The starting design is a 66-residue minibinder with two helices joined by a long loop, and its target is a cupin type-2 domain-containing protein.

Target sequence: MTVVTPDRMIVEEGSAENPCGPNQTLWISEAGGLTQFGAFIEILPAGSRSSIKHWHSAEDEMVFVLEGQITLVEGDTETLLKPGYAATFRAGDPTGHFLENRGEAATRCLVVGSRAPVDKITYPDHDRVCHRDRSLPSDIWTDGAGNPASSPYG

Starting design: MTSEEELKELLEILESLFEQLKQAIKNGNYDVPHHTSGRPPSAKSIIKEMIKTLKKIIEIIEKMAQ

Co-folded model of the target and the binder:
Amino acid sequence: MTVVTPDRMIVEEGSAENPCGPNQTLWISEAGGLTQFGAFIEILPAGSRSSIKHWHSAEDEMVFVLEGQITLVEGDTETLLKPGYAATFRAGDPTGHFLENRGEAATRCLVVGSRAPVDKITYPDHDRVCHRDRSLPSDIWTDGAGNPASSPYG
Amino acid sequence: MTSEEELKELLEILESLFEQLKQAIKNGNYDVPHHTSGRPPSAKSIIKEMIKTLKKIIEIIEKMAQ
């Protein structure tokens, strides 16, 4: 259990209908039986995004670039991240963020996120809030006023 | 590592995956969602890994039977 080799990572391919484009996720945390945070390698082809712009009320997130170059968008700023660079996003910081591969080659990033029992994920450009309670089977979506709404991911 | 030690480790991995599978099913997390941030692997992805683990176990059992 303590050593997770590449062939033991749990592989997930992103949905073809993903508005952020294709991706591949190589799960390390669950392959090792970890429960308190998620950790995975995210592979983003050219043109793909990590997510829709968002921020977390209760979960810290870190991204560490392993290979390739990727653009960090946070608020109104854009920063090119290179191998060895890290981006950190503190829980409760309302600056929405996402990563986008604007290059021609795939990127590989180590992504780590804490797992709070309850979290709100705000999507400022979509007027959407994801209400996550990890004891429940699914997320609950609302607009910013708290009215029921659909996921911005479709 | 001996075959017996490797088999024990693989059985522990399989047990952990089975507990995760039960949780994924309880949570309705059957297949990959549009985004994976903050969500654990889907039941389908866990089952695929269990199949790989079982195949490794078969190989070890065959070697031990020789």
């Amino acid at each position: 259990m303590t050593v997770v080799t590449p062939d033991r990572m749990i592989v997930e391919e992103g949905s073809a209908e993903n508005p952020c484009g294709p991706n591949q996720t190589l799960w390390i945390s669950e392959a090792g039986g970890l429960t308190q945070f998620g950790a995975f390698i995210e592979i983003l082809p050219a043109g793909s995004r990590s997510s829709i712009k968002h921020w977390h009320s209760a979960e810290d997130e870190m991204v560490f670039v392993l290979e390739g170059q990727i653009t960090l968008v946070e608020g109104d700023t854009e920063t090119l991240l290179k191998p060895g660079y890290a981006a950190t996003f503190r829980a409760g910081d309302p600056t929405g963020h996402f990563l986008e591969n604007r290059g021609e080659a795939a990127t590989r990033c180590l992504v780590v996120g804490s797992r709070a029992p309850v979290d709100k994920i705000t999507y400022p450009d979509h007027d959407r809030v994801c209400h996550r309670d990890r004891s429940l089977p699914s997320d609950i979506w609302t607009d910013g006023a708290g009215n029921p709404a659909s996921s911005p991911y479709g | 590592m001996t075959s017996e030690e490797e088999l024990k480790e693989l059985l522990e991995i399989l047990e952990s995956l089975f507990e995760q599978l039960k949780q994924a099913i309880k949570n309705g997390n059957y297949d990959v969602p549009h985004h994976t941030s903050g969500r654990p692997p889907s039941a389908k992805s866990i089952i695929k890994e269990m199949i790989k683990t079982l195949k490794k176990i078969i190989e070890i059992i065959e070697k031990m039977a020789q």

The binder's loop makes much of the interface. Its P41 rests against target I10, W27 and E30, its S42 hydrogen-bonds to target E12, and the backbone of its S37 and G38 bonds to target R132 and R134. Helix 1 lies near target R8 and E30, and helix 2 runs past target E12, I10 and D7. All structures and binding effects described here are computed, not measured. Each candidate is compared with the baseline, the best design up to that point, and residues belong to the binder unless marked as the target's.

The first candidate combines E9→L, N27→V and S45→K, and its affinity is estimated to be far below the baseline's. No reliable binding position emerges. The helix 1 residues E9 and N27 only graze the target, whereas S45 in helix 2 hydrogen-bonds to target E12. Lysine could complement that acid but may be too long for the space.

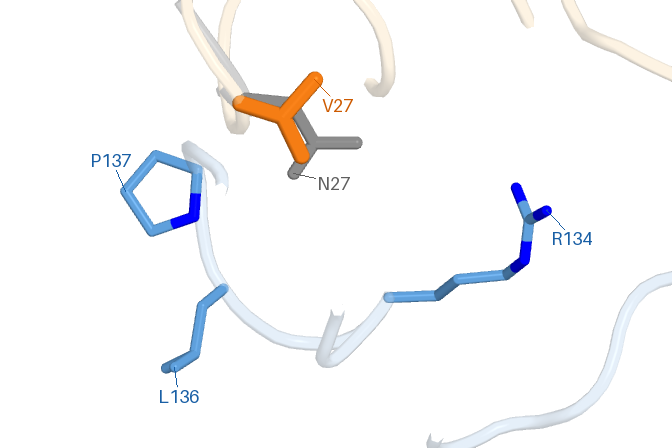
N27→V overlaid on the earlier pose near target R134, L136 and P137, with the old side chain gray, the new one orange and target residues blue. In every panel, a dashed line is a polar contact in that particular model; the text goes by what most predictions agree on, which may be fewer bonds.

Our model suggests that S37→D with P41→H severely hinders recognition of the target, again leaving the binder's placement uncertain. Histidine replaces a compact, rigid proline at the largely nonpolar patch around target I10 and W27, and aspartate adds charge to the loop. Either could be responsible.

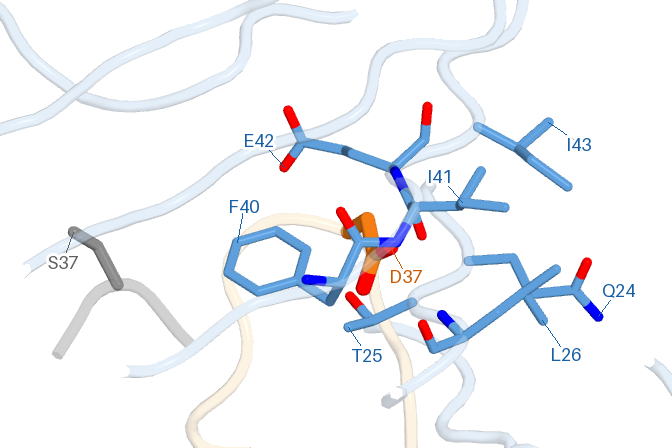
S37→D overlaid on the earlier pose, with target residues including T25, F40 and E42.

With V32→N and G38→S, both in the loop, binding is predicted to be indistinguishable from the baseline. S38 keeps the backbone bond to target R134 and adds a hydrogen bond to target R132, but N32 gives up valine's close contact with target E12. Gain and loss may cancel, and the baseline stays.

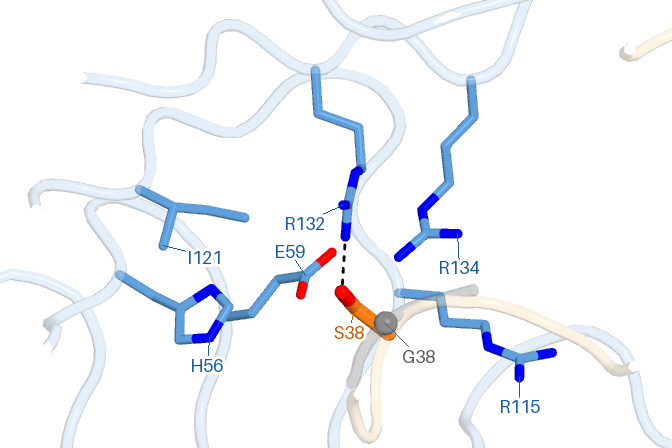
G38→S with target E59, R115, R132 and R134.

The computed outcome of H34→Y with S45→I is a loss of binding. In the baseline, H34 lies against target E17 and Y153. Tyrosine enlarges that side chain, and isoleucine puts a branched hydrocarbon beside target E12. Crowding is plausible, but the complex is too uncertain to confirm it.

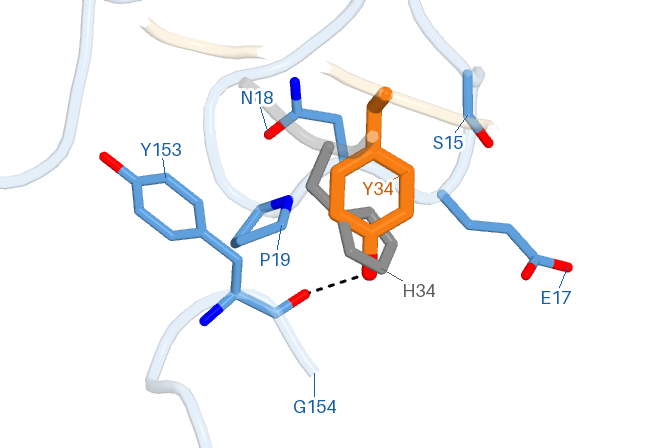
H34→Y with target E17, N18 and Y153.

P41→V, K52→R and K56→R together weaken predicted affinity. The binder docks differently, with V41 against target E12 instead of proline's usual patch. In helix 2, R52 bonds to the backbone of target D7 and M9, but R56 fails to keep lysine's salt bridge to target D7. Conserving chemical class does not preserve the fit here.

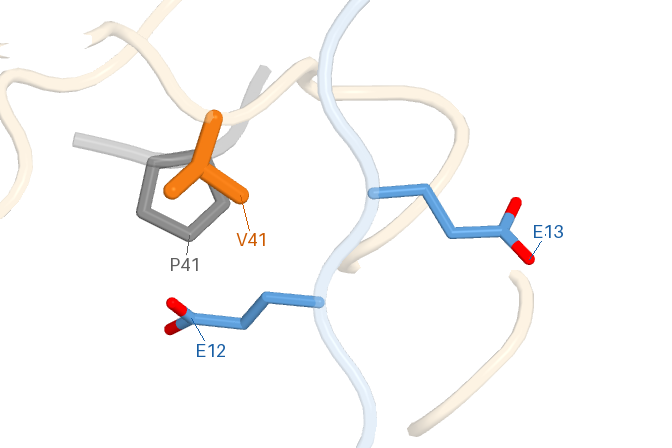
P41→V with target E12 and E13, the old binder overlaid on the new pose.

The variant carrying S16→N, G38→S and P40→G has a much higher estimated affinity and becomes the baseline. In helix 1, S16 hardly reached the target, while the longer amide of N16 hydrogen-bonds to the backbone of target E30 and A31. S38 and G40 make only light contact, although glycine may let the loop settle differently. Elsewhere, L17 meets target I10 and R39 bonds to the backbone of target L136, while Q20 loses its bond to target E30. The mutations' separate contributions are unresolved.

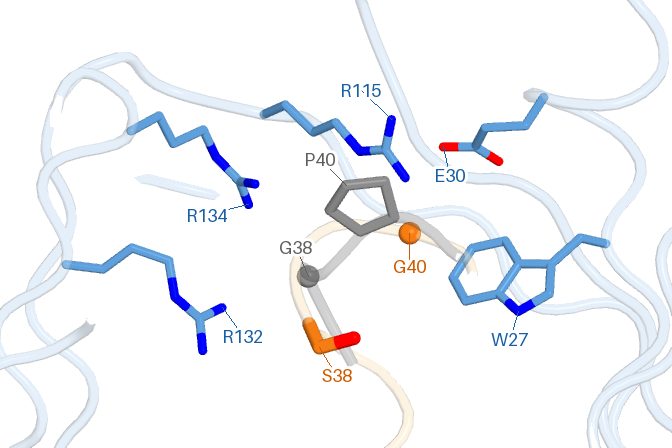
G38→S and P40→G with target W27, E30, R115, R132 and R134.

Our model suggests that V32→Y with E49→Y hinders recognition. Y32 retains contact with target E12 but not target G14. In helix 2, Y49 replaces a loosely engaged glutamate, lying against target R8 and I10 and bonding to the backbone of target D7 and R8. R39 loses its bond to target L136, but overall the contacts do not readily explain the decline.

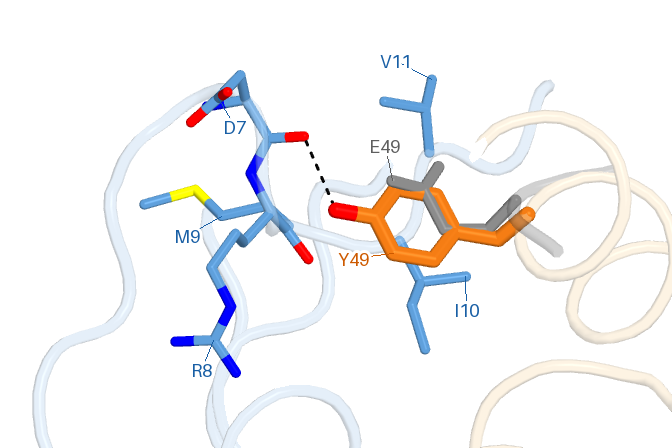
E49→Y with target residues D7 to V11.

A candidate with the loop mutations G28→Y, H34→S and G40→H is predicted to bind more loosely. Y28 gains contact with target P137, and H40 hydrogen-bonds to target E30 and R134. However, the small S34 loses histidine's contact with target Y153 and the backbone bond to target N18, and R39 loses its salt bridge to target D139. These losses may outweigh the additions.

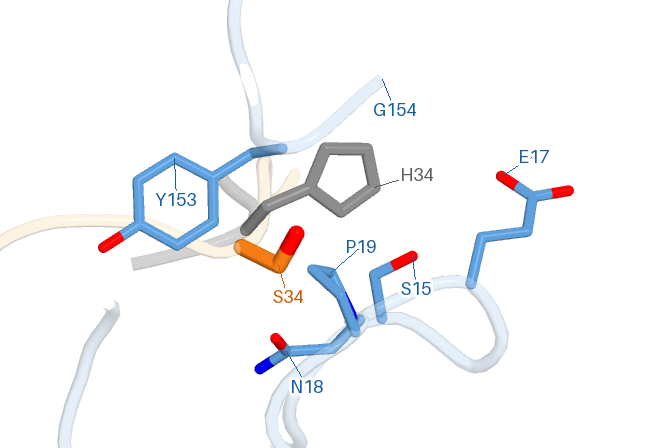
H34→S with target E17, N18, P19 and Y153.

The modelled result of T36→F, P41→F and E49→D is a large loss of binding, with no dependable docking arrangement. T36 had rested on target F40, and P41 on target I10 and W27. Phenylalanine suits such neighbors chemically, but the bulky rings may not fit in this part of the loop.

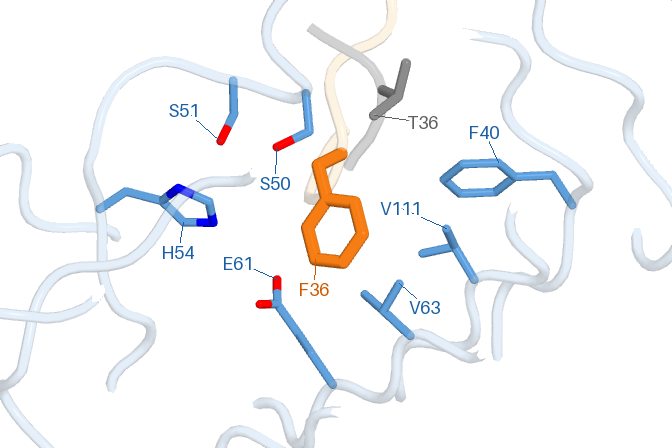
T36→F with target F40, S50, H54, E61 and V111.

T36→S, S38→Q and G40→K lower the expected affinity. S36 lacks threonine's methyl group and loses contact with target F40, and Q38 finds no stable partner. K40 brings a positive charge up against target R115, which is probably repulsive.

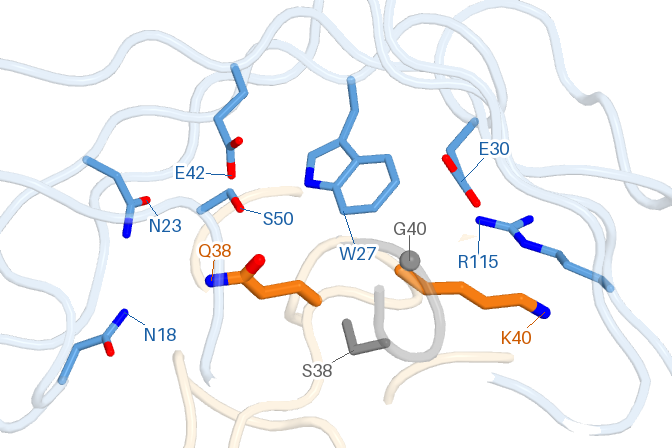
S38→Q and G40→K with target N23, W27, E30 and R115.

With S45→A and E49→A, estimated affinity rises above the baseline's, and both mutations are carried forward. A45 still sits against target E12, though without serine's hydrogen bond, and A49 only brushes target I10. K52 regains its bond to the backbone of target D7. Alanine favors helices and takes little room, so it may help helix 2 lie against the target strand. Removing E49 also takes a negative charge away from the vicinity of target D7.

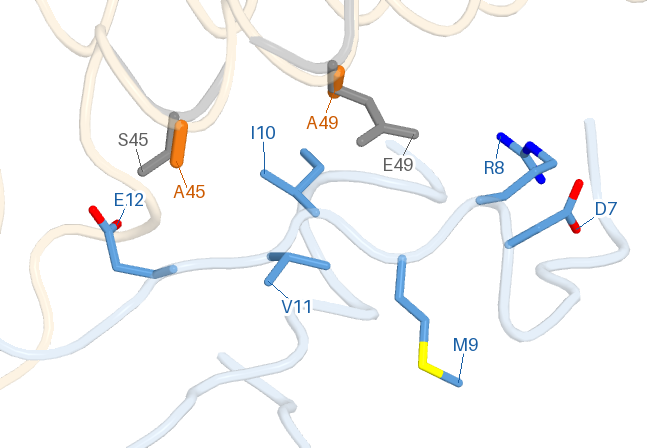
S45→A and E49→A with target D7, R8, I10 and E12.

Our model suggests that T36→D with S37→V enhances recognition, and this candidate becomes the baseline. Position 36 trades contact with target Y153 for a salt bridge to target R132. S37 had only skimmed that arginine, whereas V37 nestles against the target's strand residues G38, A39, F40, V111 and V112, and its backbone bonds to target R115. Covering this nonpolar surface while pairing a charge plausibly explains the gain. The loop also adds bonds from G28 to target P137 and from H34 to target S50, and P33 meets target Y153.

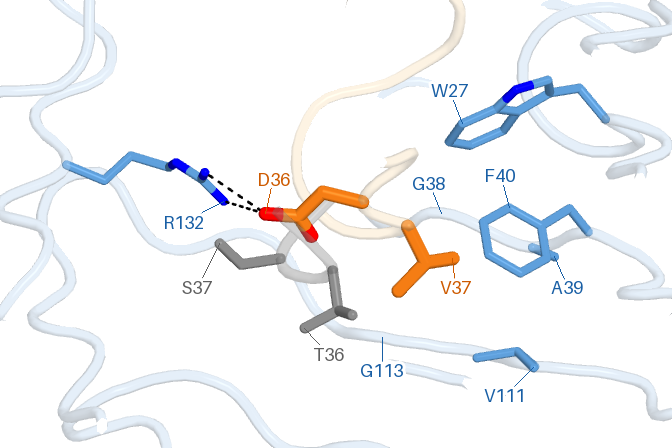
T36→D and S37→V with target W27, A39, F40, V111 and R132, the old binder overlaid on the new pose.

For V37→I with G40→Q, the prediction is much looser binding. The binder shifts, I37 leaves the nonpolar site, and the recently gained contacts of G28, P33 and H34 disappear. Q40 makes only glancing contacts. The site may be too tight for isoleucine's extra carbon, or the loop may need glycine's flexibility at position 40.

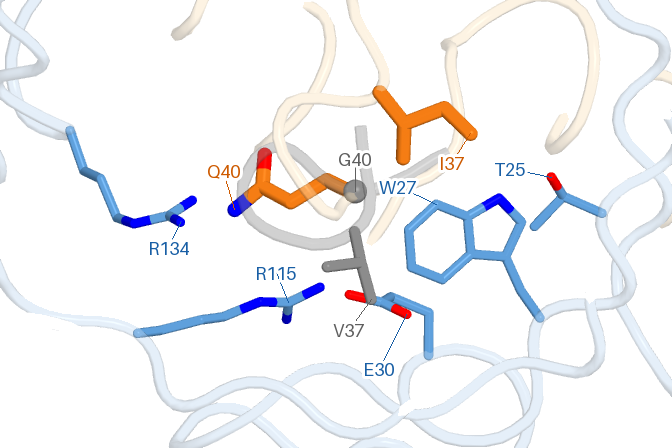
V37→I and G40→Q with target W27, E30, R115 and R134, the old binder overlaid on the new pose.

The computed effect of S38→A with R39→Y is a loss of binding. In the current baseline, S38 hydrogen-bonds to target E59, R132 and R134. Alanine has no hydroxyl and keeps only a backbone bond to target R134. Y39 removes the like-charge pairing with target R132 but reduces the salt bridge with target D139 to a hydrogen bond. The loop appears less well anchored, as G28, P33 and H34 also lose contacts.

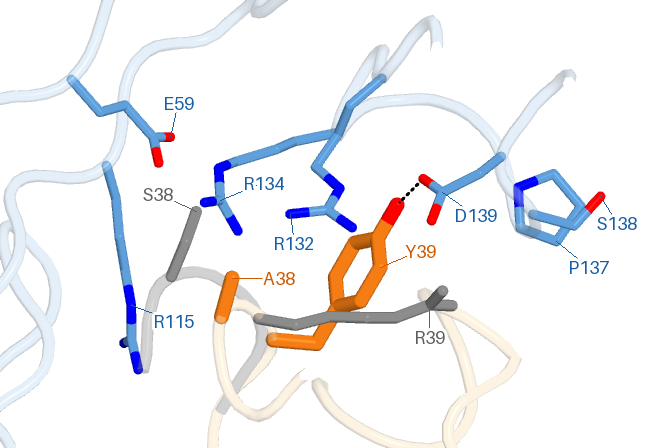
S38→A and R39→Y with target E59, R132, R134 and D139.

N27→Q with K56→E leaves predicted affinity essentially unchanged, and the baseline is kept. Q27 remains as peripheral as asparagine. E56 forms a salt bridge with target R8 in place of lysine's with target D7, while K52 loses its own bridge to target D7 and lies near the like-charged target R8. With an acid and a base adjacent, this edge of the target seems to accept either charge at position 56.

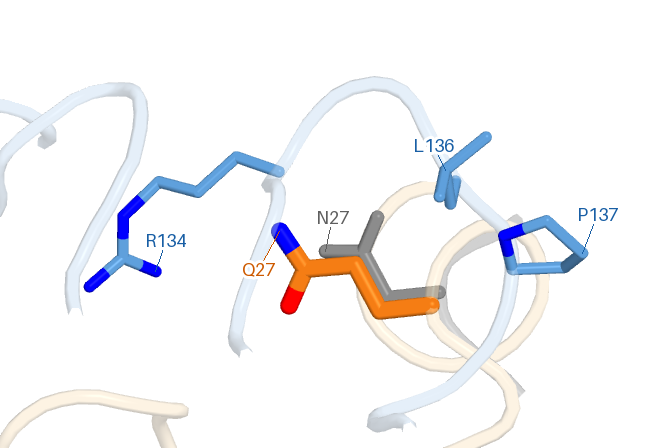
N27→Q with target R134, L136 and P137.

The S38→R, P41→S and S42→D variant has an estimated affinity far below the baseline's. R38 reaches target H56 and forms salt bridges with target E59 and E61, but no longer hydrogen-bonds to target R132. S41 loses proline's contact with target I10, and D42 replaces a hydroxyl bonded to target E12 with a like charge. Repulsion and poorer nonpolar contact probably outweigh the new bridges.

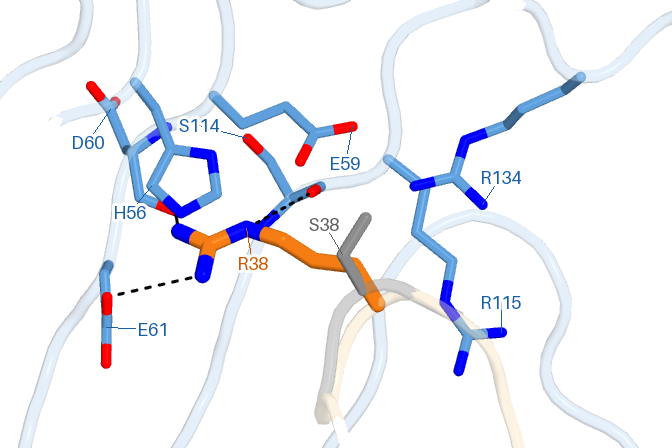
S38→R with target H56, E59, E61, R115 and R134.

The best design overall carries S16→N, T36→D, S37→V, G38→S, P40→G, S45→A and E49→A. It is predicted to bind far better than the starting design, with a confidently modelled interface.

Final design: MTSEEELKELLEILENLFEQLKQAIKNGNYDVPHHDVSRGPSAKAIIKAMIKTLKKIIEIIEKMAQ

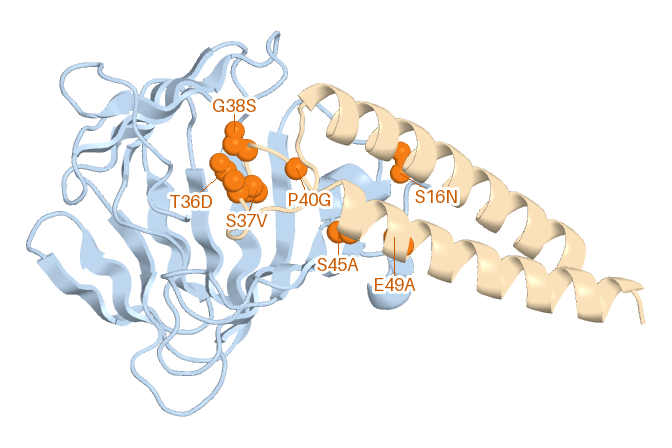
The final complex, with the target pale blue, the binder pale orange and side chains that differ from the start as orange spheres.

For this target, the predictions favor a closely fitted loop as the core of the interface. It presents an acid at position 36 for target R132, valine at 37 for the nonpolar surface around target F40 and V111, and a small hydroxyl at 38 for target E59, R132 and R134. R39 pairs with target D139, P41 covers target I10 and W27, and S42 bonds to target E12, with H34 against target Y153 and glycine at 40. On the helices, the predictions favor an amide at 16 to reach the backbone of target E30 and A31, alanines at 45 and 49, and charged side chains at 52 and 56 near target D7 and R8.

The changes to avoid are replacing P41 or H34, enlarging positions 37, 38, 40, 45 or 49 beyond these choices, and placing like charges beside target E12 or R115. Because every candidate combines mutations, these preferences are inferences and not isolated effects. Across the series, added contacts alone do not ensure a predicted gain, and compact side chains that match their surroundings generally fare better than bulky ones.